Reshaping a nanobody against a cytochrome c-type biogenesis protein

The target, a cytochrome c-type biogenesis protein from Hyphomonadaceae, or possibly one domain of it: MLRTLTLACTALSLTPIAHAEDATEAEITARIEYLSQSMHCPDTDNLPIAECDTSWGELTRTTIDALVRAGNSDADIIGYYQTRYGSEVVPEALAESIAE

The starting binder, a nanobody of 122 residues: QVQLQESGGGLVQAGGSLRLSCAASGNTSLLFIMGWYRQAPGKEREFVAGINDDGDTLYADSVKGRFTISRDNAKNTVYLQMNSLKPEDTAVYYCAVGPGLRISPSPKFDYWGQGTQVTVSS

In silico complex, binder last:
């Protein structure tokens, strides 16, 4: 009698139901951190906005927080800053990643 | 909080013009999109026009070429110039503002005015 050892598929963690897009506080915080780390403080050597201690940096972190909580996508937020500040704030690779 | 004050409504003959204004006050730092909606009696509220802080605009098909939306960011005020008015334009007009970045017929607006009546007589 040949015992076939079938490897159990561990794909049990599939999402059984598509949720309405409830943004949890953890997901919101992760997005804010991602955006603040991915975009740069102007007039620096690519210092992330997250680490930018100027008045501009503080205002910009607050604005990003509010835009995320208002339901704007990362692409729209990045595009907003690209249009206004260009590659000093939005690295070209990041700008290309959201281009359509 | 944001407070909205609308003005400029009234009674006008068909073919006439009106200019609506809506001034925002309070915490105005996140008013990226502004727009106008209207609601006739017994009808659903419908989009009329929207404008973002870059000056990009969108109009409902029924008002294109007759209505012009504009904004003055220094005054936090949105305007609707309504020309060639028709009886079908009779409605309560509402301004709306919010922190949405995308201009669309259904943007998220956090703040709404109380409305101003526009009546176009035949």
């Amino acid at each position: 009698m040949l015992r076939t050892l079938t490897l159990a598929c561990t794909a049990l963690s599939l999402t059984p139901i598509a949720h309405a897009e409830d943004a949890t506080e953890a997901e919101i915080t992760a997005r804010i951190e991602y955006l603040s780390q991915s975009m740069h403080c102007p007039d620096t050597d690519n210092l992330p906005i997250a680490e930018c201690d100027t008045s501009w940096g503080e205002l910009t972190r607050t604005t990003i927080d509010a835009l995320v909580r208002a339901g704007n996508s990362d692409a729209d937020i990045i595009g907003y800053y690209q249009t206004r500040y260009g590659s000093e704030v939005v690295p070209e690779a990041l700008a290309e990643s959201i281009a359509e | 909080q944001v407070q909205l004050q609308e003005s400029g409504g009234g009674l006008v003959q068909a073919g006439g013009s009106l200019r609506l204004s809506c001034a925002a006050s309070g915490n105005t730092s996140l008013l990226f999109i502004m727009g106008w909606y209207r609601q006739a009696p017994g009808k659903e509220r419908e989009f009329v026009a929207g404008i973002n802080d870059d000056g990009d605009t969108l109009y409902a098909d029924s008002v294109k070429g007759r209505f012009t939306i504009s904004r003055d960011n220094a005054k936090n005020t949105v305007y609707l110039q309504m020309n060639s008015l028709k009886p079908e334009d009779t409605a309560v007009y509402y301004c709306a503002v919010g922190p949405g970045l995308r201009i669309s017929p259904s943007p998220k607006f956090d703040y709404w005015g109380q409305g101003t009546q526009v009546t176009v007589s035949s």

The site is mostly helical. The target offers greasy side chains (L59, L67, I77), small ones (T62, T63, A66, A70), the ring of Y80, the charges of D76 and R84, and a loop residue, N72. The nanobody meets it with all three of its binding loops, CDR1, CDR2 and CDR3. Numbering runs sequentially along each chain and follows no antibody scheme.

Nothing here is measured: every structure and every effect on binding is a computational prediction. Each variant is built on the best design so far, which we call the working design.

1. D53N, D54T and R102K alter the binder's salt bridges. D53 and D54 in CDR2 pair with target R84, and R102 in CDR3 with target D76. The predicted interaction is weakened, and the variant cannot be placed reliably. Neutralizing both acids may be responsible, though the lysine could also contribute. The starting design stays.

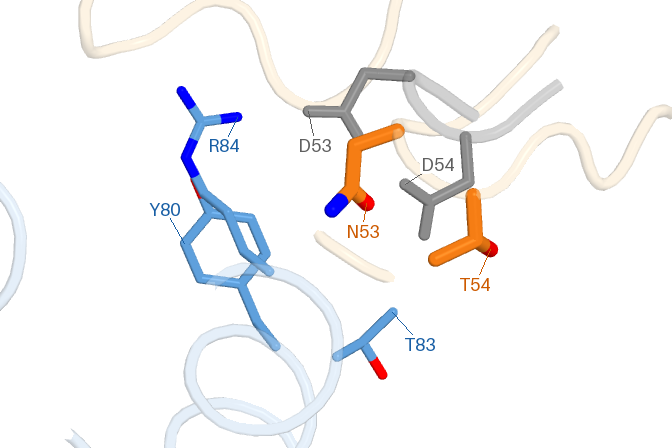
D53N and D54T near target Y80, T83 and R84, with old side chains in gray, new ones in orange and target residues in blue. In every panel, a dashed line is a polar contact in that particular model; the discussion ignores those that don't recur across predictions.

2. T28I, L30G and F32L all fall in CDR1. T28 has no lasting contact, L30 rests on target T63 and A66, and F32 lies against target T63, L67 and Y80. With these in place, the binder is predicted to fall far short of the working design. No dependable pose emerges, plausibly because two contacting side chains shrink at once.

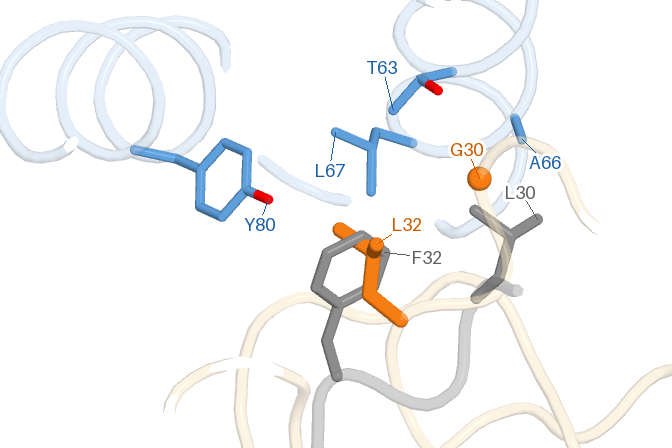
F32L and L30G with target T63, A66, L67 and Y80.

3. F32V comes with L101P. Besides the F32 ring, this replaces a CDR3 leucine that nestles among target L67, N72, D76, I77 and Y80 and hydrogen-bonds to N72 through its backbone. The variant is predicted to lower affinity sharply, and its position is uncertain. Both swaps remove greasy bulk, and proline also restricts the backbone and lacks an amide hydrogen.

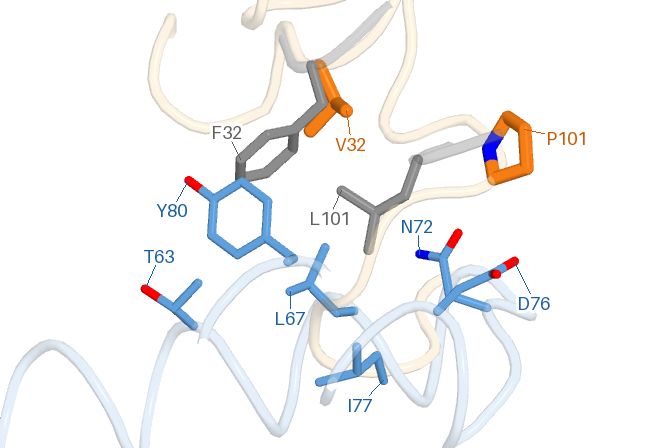
L101P and F32V, overlaid on the earlier pose, with target T63, L67, N72, D76, I77 and Y80.

4. P105Y changes a CDR3 residue with no regular target contact. For predicted binding, the swap is inconsequential. The tyrosine finds no partner either, so its ring apparently has nothing to work with here. The working design keeps P105.

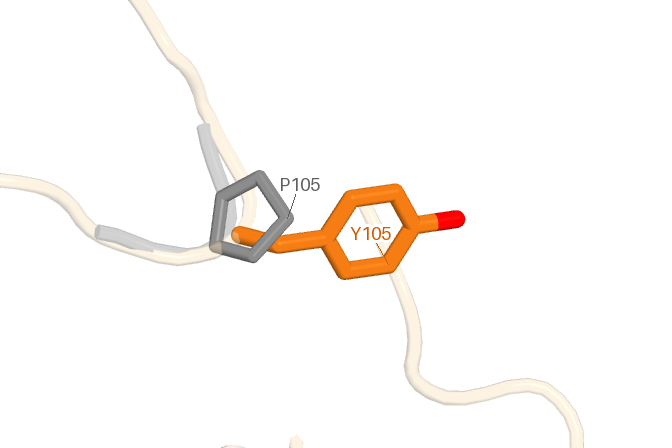
P105Y, with no target residue close enough to draw.

5. G100S adds a small side chain in CDR3, where glycine only grazes target N72. Predicted binding improves. The serine brushes target A70 and N72, and binder R102 now lies against target D76 as well as pairing with its charge. Serine is less flexible than glycine and may steady the loop around L101. S100 joins the working design.

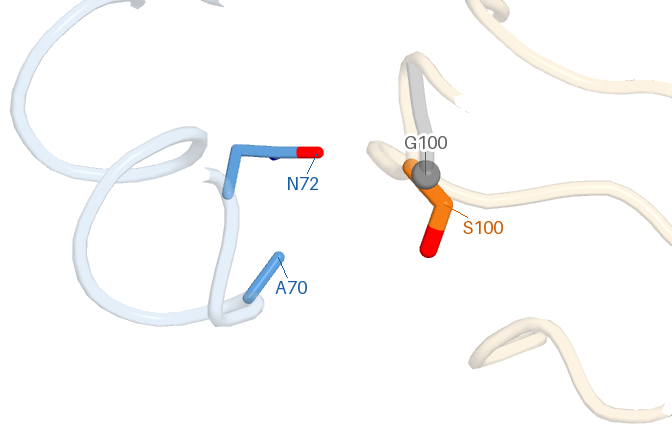
G100S beside target A70 and N72.

6. S100R and L101D put charges into CDR3, replacing the serine at the edge of target A70 and N72 and the leucine among target L67, I77 and Y80. The modelled interaction is greatly weakened, with no trustworthy placement. An aspartate is probably costly in those oily surroundings, especially near the target's own D76, and the arginine may add crowding.

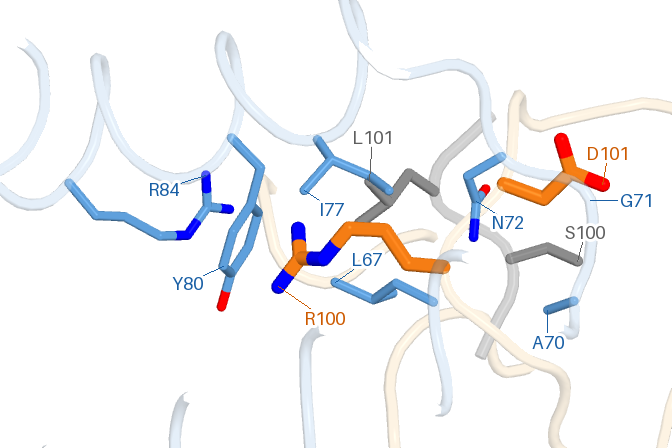
L101D and S100R, overlaid on the earlier pose, with target residues including L67, A70, N72, I77 and Y80.

7. S29F and F32L add one ring to CDR1 and remove another. S29 just reaches target L59, while F32 spans target T63, L67 and Y80. The binder is predicted to underperform the working design. F29 settles against target L59 and T63, but L32 keeps only Y80. The new contacts seem not to make up for those the smaller leucine gives up.

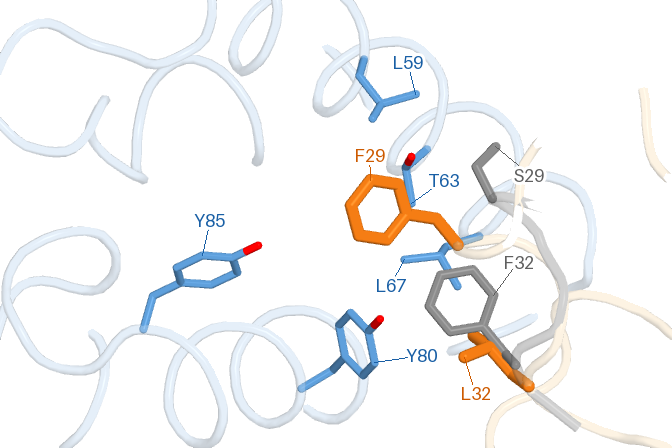
F32L and S29F with target L59, T63, L67, Y80 and Y85.

8. P99I, L101S and R102K rework CDR3. P99 leans on target A70, L101 fills its greasy patch, both hydrogen-bond to target N72 through the backbone, and R102 holds target D76. The prediction is a steep loss of affinity, without a credible pose. A small polar serine at 101 is a likely culprit, but the three swaps cannot be separated.

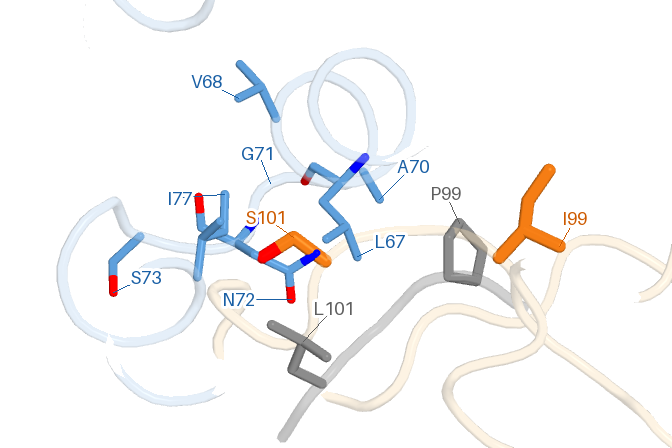
L101S and P99I, overlaid on the earlier pose, with target residues including L67, A70, N72 and I77.

9. L30S and S100G replace a leucine now resting on target A66 and the serine beside target A70 and N72. For predicted binding, the pair is very harmful, and the model cannot settle on a placement. Reverting position 100 presumably gives back the gain from variant 5, and losing a hydrophobic CDR1 contact may deepen the drop.

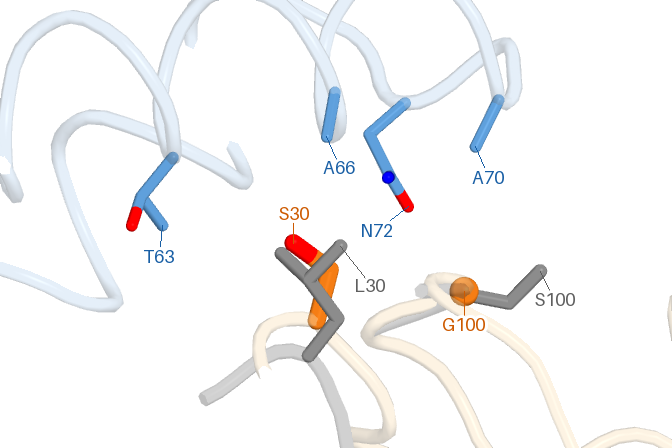
L30S and S100G with target T63, A66, A70 and N72.

10. D53R comes with P99A. D53 bridges to target R84 and both touches and hydrogen-bonds to target Y80, while P99 contacts target A70 and N72. Predicted binding improves. R53 loses the salt bridge and only skims Y80. A99 keeps the backbone bond to N72 and now sits against target A66 and L67. The smaller alanine may seat CDR3 closer to the helix, though neither swap is tested alone. Both are carried forward.

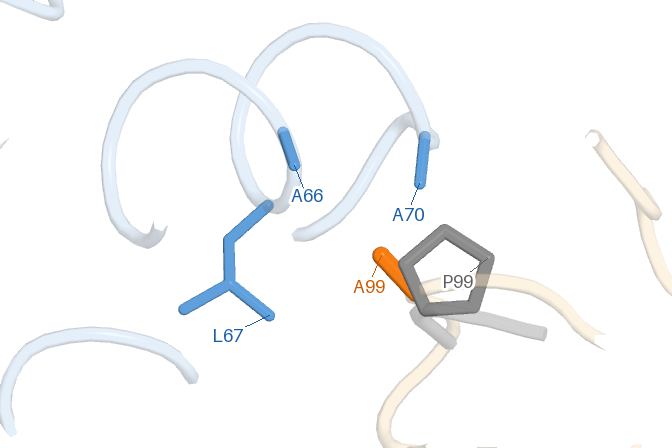
P99A with target A66, L67 and A70.

11. F32R, D54T and R102K touch all three loops, replacing the ring on target T63, L67 and Y80 and the partners of target R84 and D76. The computed interaction is much weaker, and no pose is convincing. Arginine probably suits the ring's greasy seat poorly, and one salt bridge partner is removed while another is shortened.

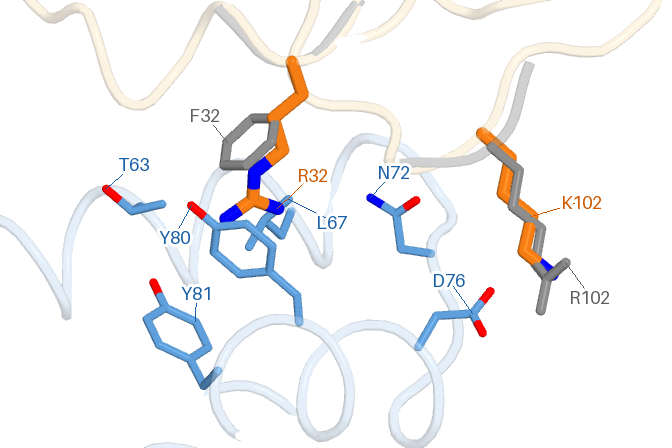
F32R and R102K, overlaid on the earlier pose, with target T63, L67, N72, D76, Y80 and Y81.

12. L31I exchanges isomers at a CDR1 position with no stable target contact. The binder is predicted to match the working design. I31 also stays clear of the target. Binder L30 picks up target T62 and binder R53 hydrogen-bonds to target Y80, but these shifts bring no clear benefit, and the swap is not kept.

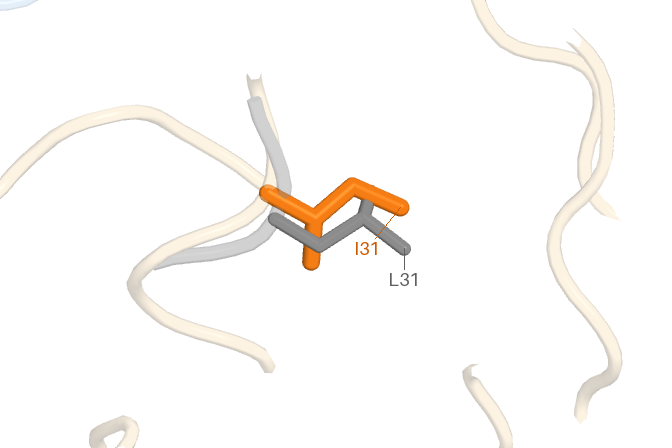
L31I, with no target residue within drawing range.

13. S29F and I33A are both in CDR1. S29 by now hydrogen-bonds to target T63, while I33 makes no consistent contact. The variant is predicted to preserve affinity. F29 covers target L59 and T62, A33 has no partner, and binder R53 again bonds to target Y80. Trading a hydrogen bond for ring contacts may be an even exchange, or I33A may mask a gain. The working design is unchanged.

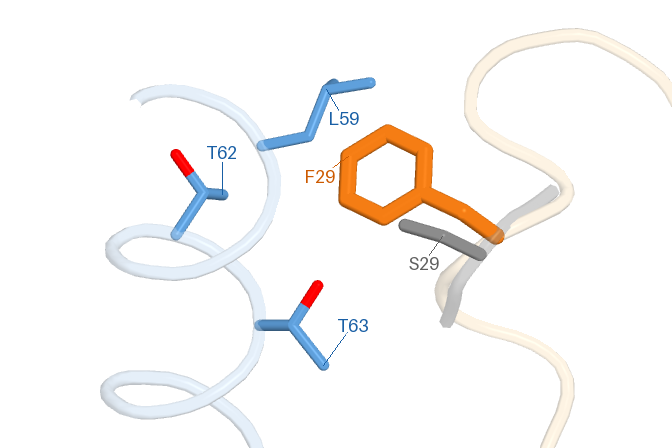
S29F with target L59, T62 and T63.

14. R53Q, D54G and S100G replace a light touch on target Y80, the remaining salt bridge to target R84, and the serine near target A70 and N72. Together they are predicted to be very harmful to binding. Q53 and G100 keep the same faint contacts, but G54 loses hold of the target. The missing bridge is the visible cost, and two new glycines may also loosen their loops.

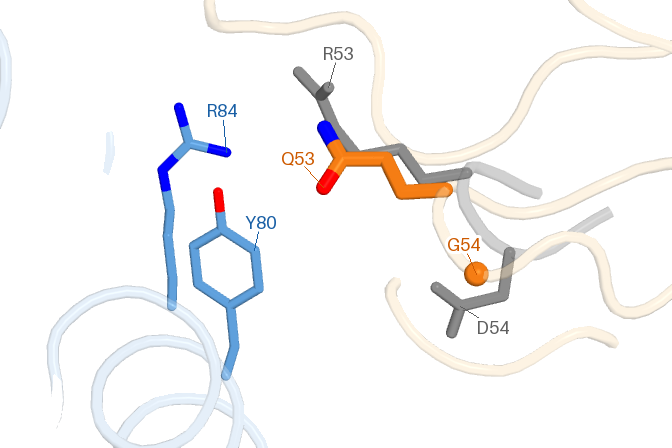
R53Q and D54G near target Y80 and R84.

15. S29F, L31I and P107V replace the serine bonded to target T63 and two residues, in CDR1 and CDR3, that stay off the target. Predicted binding improves. F29 lies on target L59 and T62, binder R53 bonds to target Y80, and neither I31 nor V107 makes a lasting contact. Variant 13 has the same new contacts without a gain, so they do not explain this result. All three swaps enter the working design.

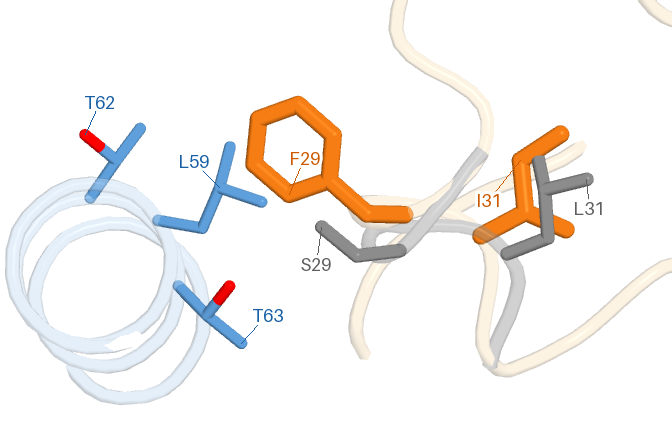
S29F and L31I with target L59, T62 and T63.

16. F32L, S100G and F109Y change the ring on target T63, L67 and Y80, the serine by target A70 and N72, and a CDR3 residue away from the interface. The modelled interaction is greatly weakened. L32 only brushes L67 and Y80, G100 keeps its faint contacts, and Y109 finds none. Binder L30 gains T63, but D54 loses its bridge to target R84, and binder R53 sits near that like charge. Shrinking F32 may let the neighboring loop slip.

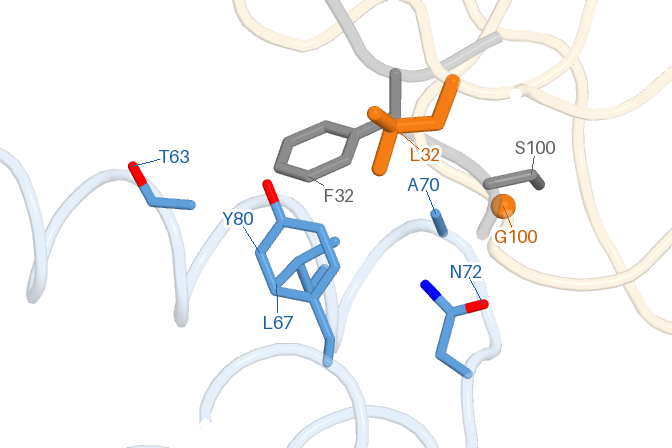
F32L and S100G with target T63, L67, A70, N72 and Y80.

17. F29I, R53D and S100L replace the ring on target L59 and T62, the arginine bonded to target Y80, and the small serine in CDR3. The binder is predicted to underperform the working design. D53 regains its bridge to target R84, but I29 holds only L59, and L100 merely skims target A70, G71 and N72. Binder F32 also loses target T63, and A99 loses target A66. The restored bridge apparently cannot offset the thinner packing.

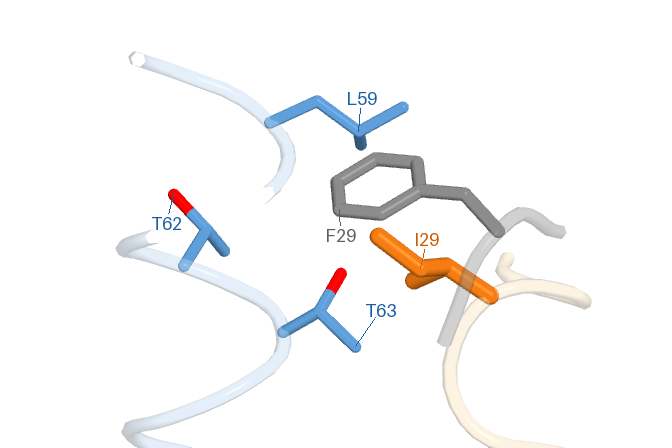
F29I with target L59, T62 and T63.

The best design overall is variant 15, which carries S29F, L31I, D53R, P99A, G100S and P107V. It is predicted to bind far better than the starting nanobody, and its interface is modelled with confidence.

Its sequence: QVQLQESGGGLVQAGGSLRLSCAASGNTFLIFIMGWYRQAPGKEREFVAGINRDGDTLYADSVKGRFTISRDNAKNTVYLQMNSLKPEDTAVYYCAVGASLRISPSVKFDYWGQGTQVTVSS

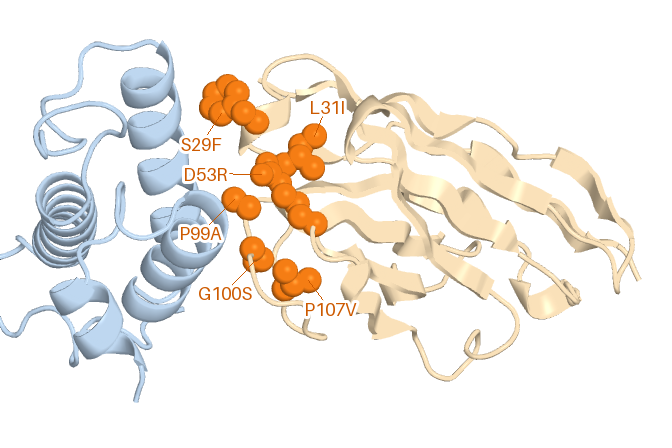
The final complex, with the target in pale blue, the binder in pale orange and side chains that differ from the start as orange spheres.

So what does this target want? The predictions favor a hydrophobic center around its L67 and Y80, supplied by an aromatic ring at binder position 32 and a leucine at 101. Every variant that changes either fares worse, though always with other swaps alongside. Next to that center, they favor small side chains: alanine at 99, which like L101 bonds to target N72 through its backbone, and serine at 100, the only gain traced to a single swap.

At the rim, the favored design pairs an acid at 54 with target R84 and an arginine at 102 with target D76. A second acid at 53 looks dispensable, since arginine there can hydrogen-bond to target Y80. A ring at 29 covers target L59 and T62, although its own contribution is unproven.

The predictions argue against shrinking or charging the side chains at 32 and 101, returning to glycine at 100, stripping L30 to glycine or serine, and removing the acid at 54. Lone swaps away from the contact surface, at 31 and 105, change little.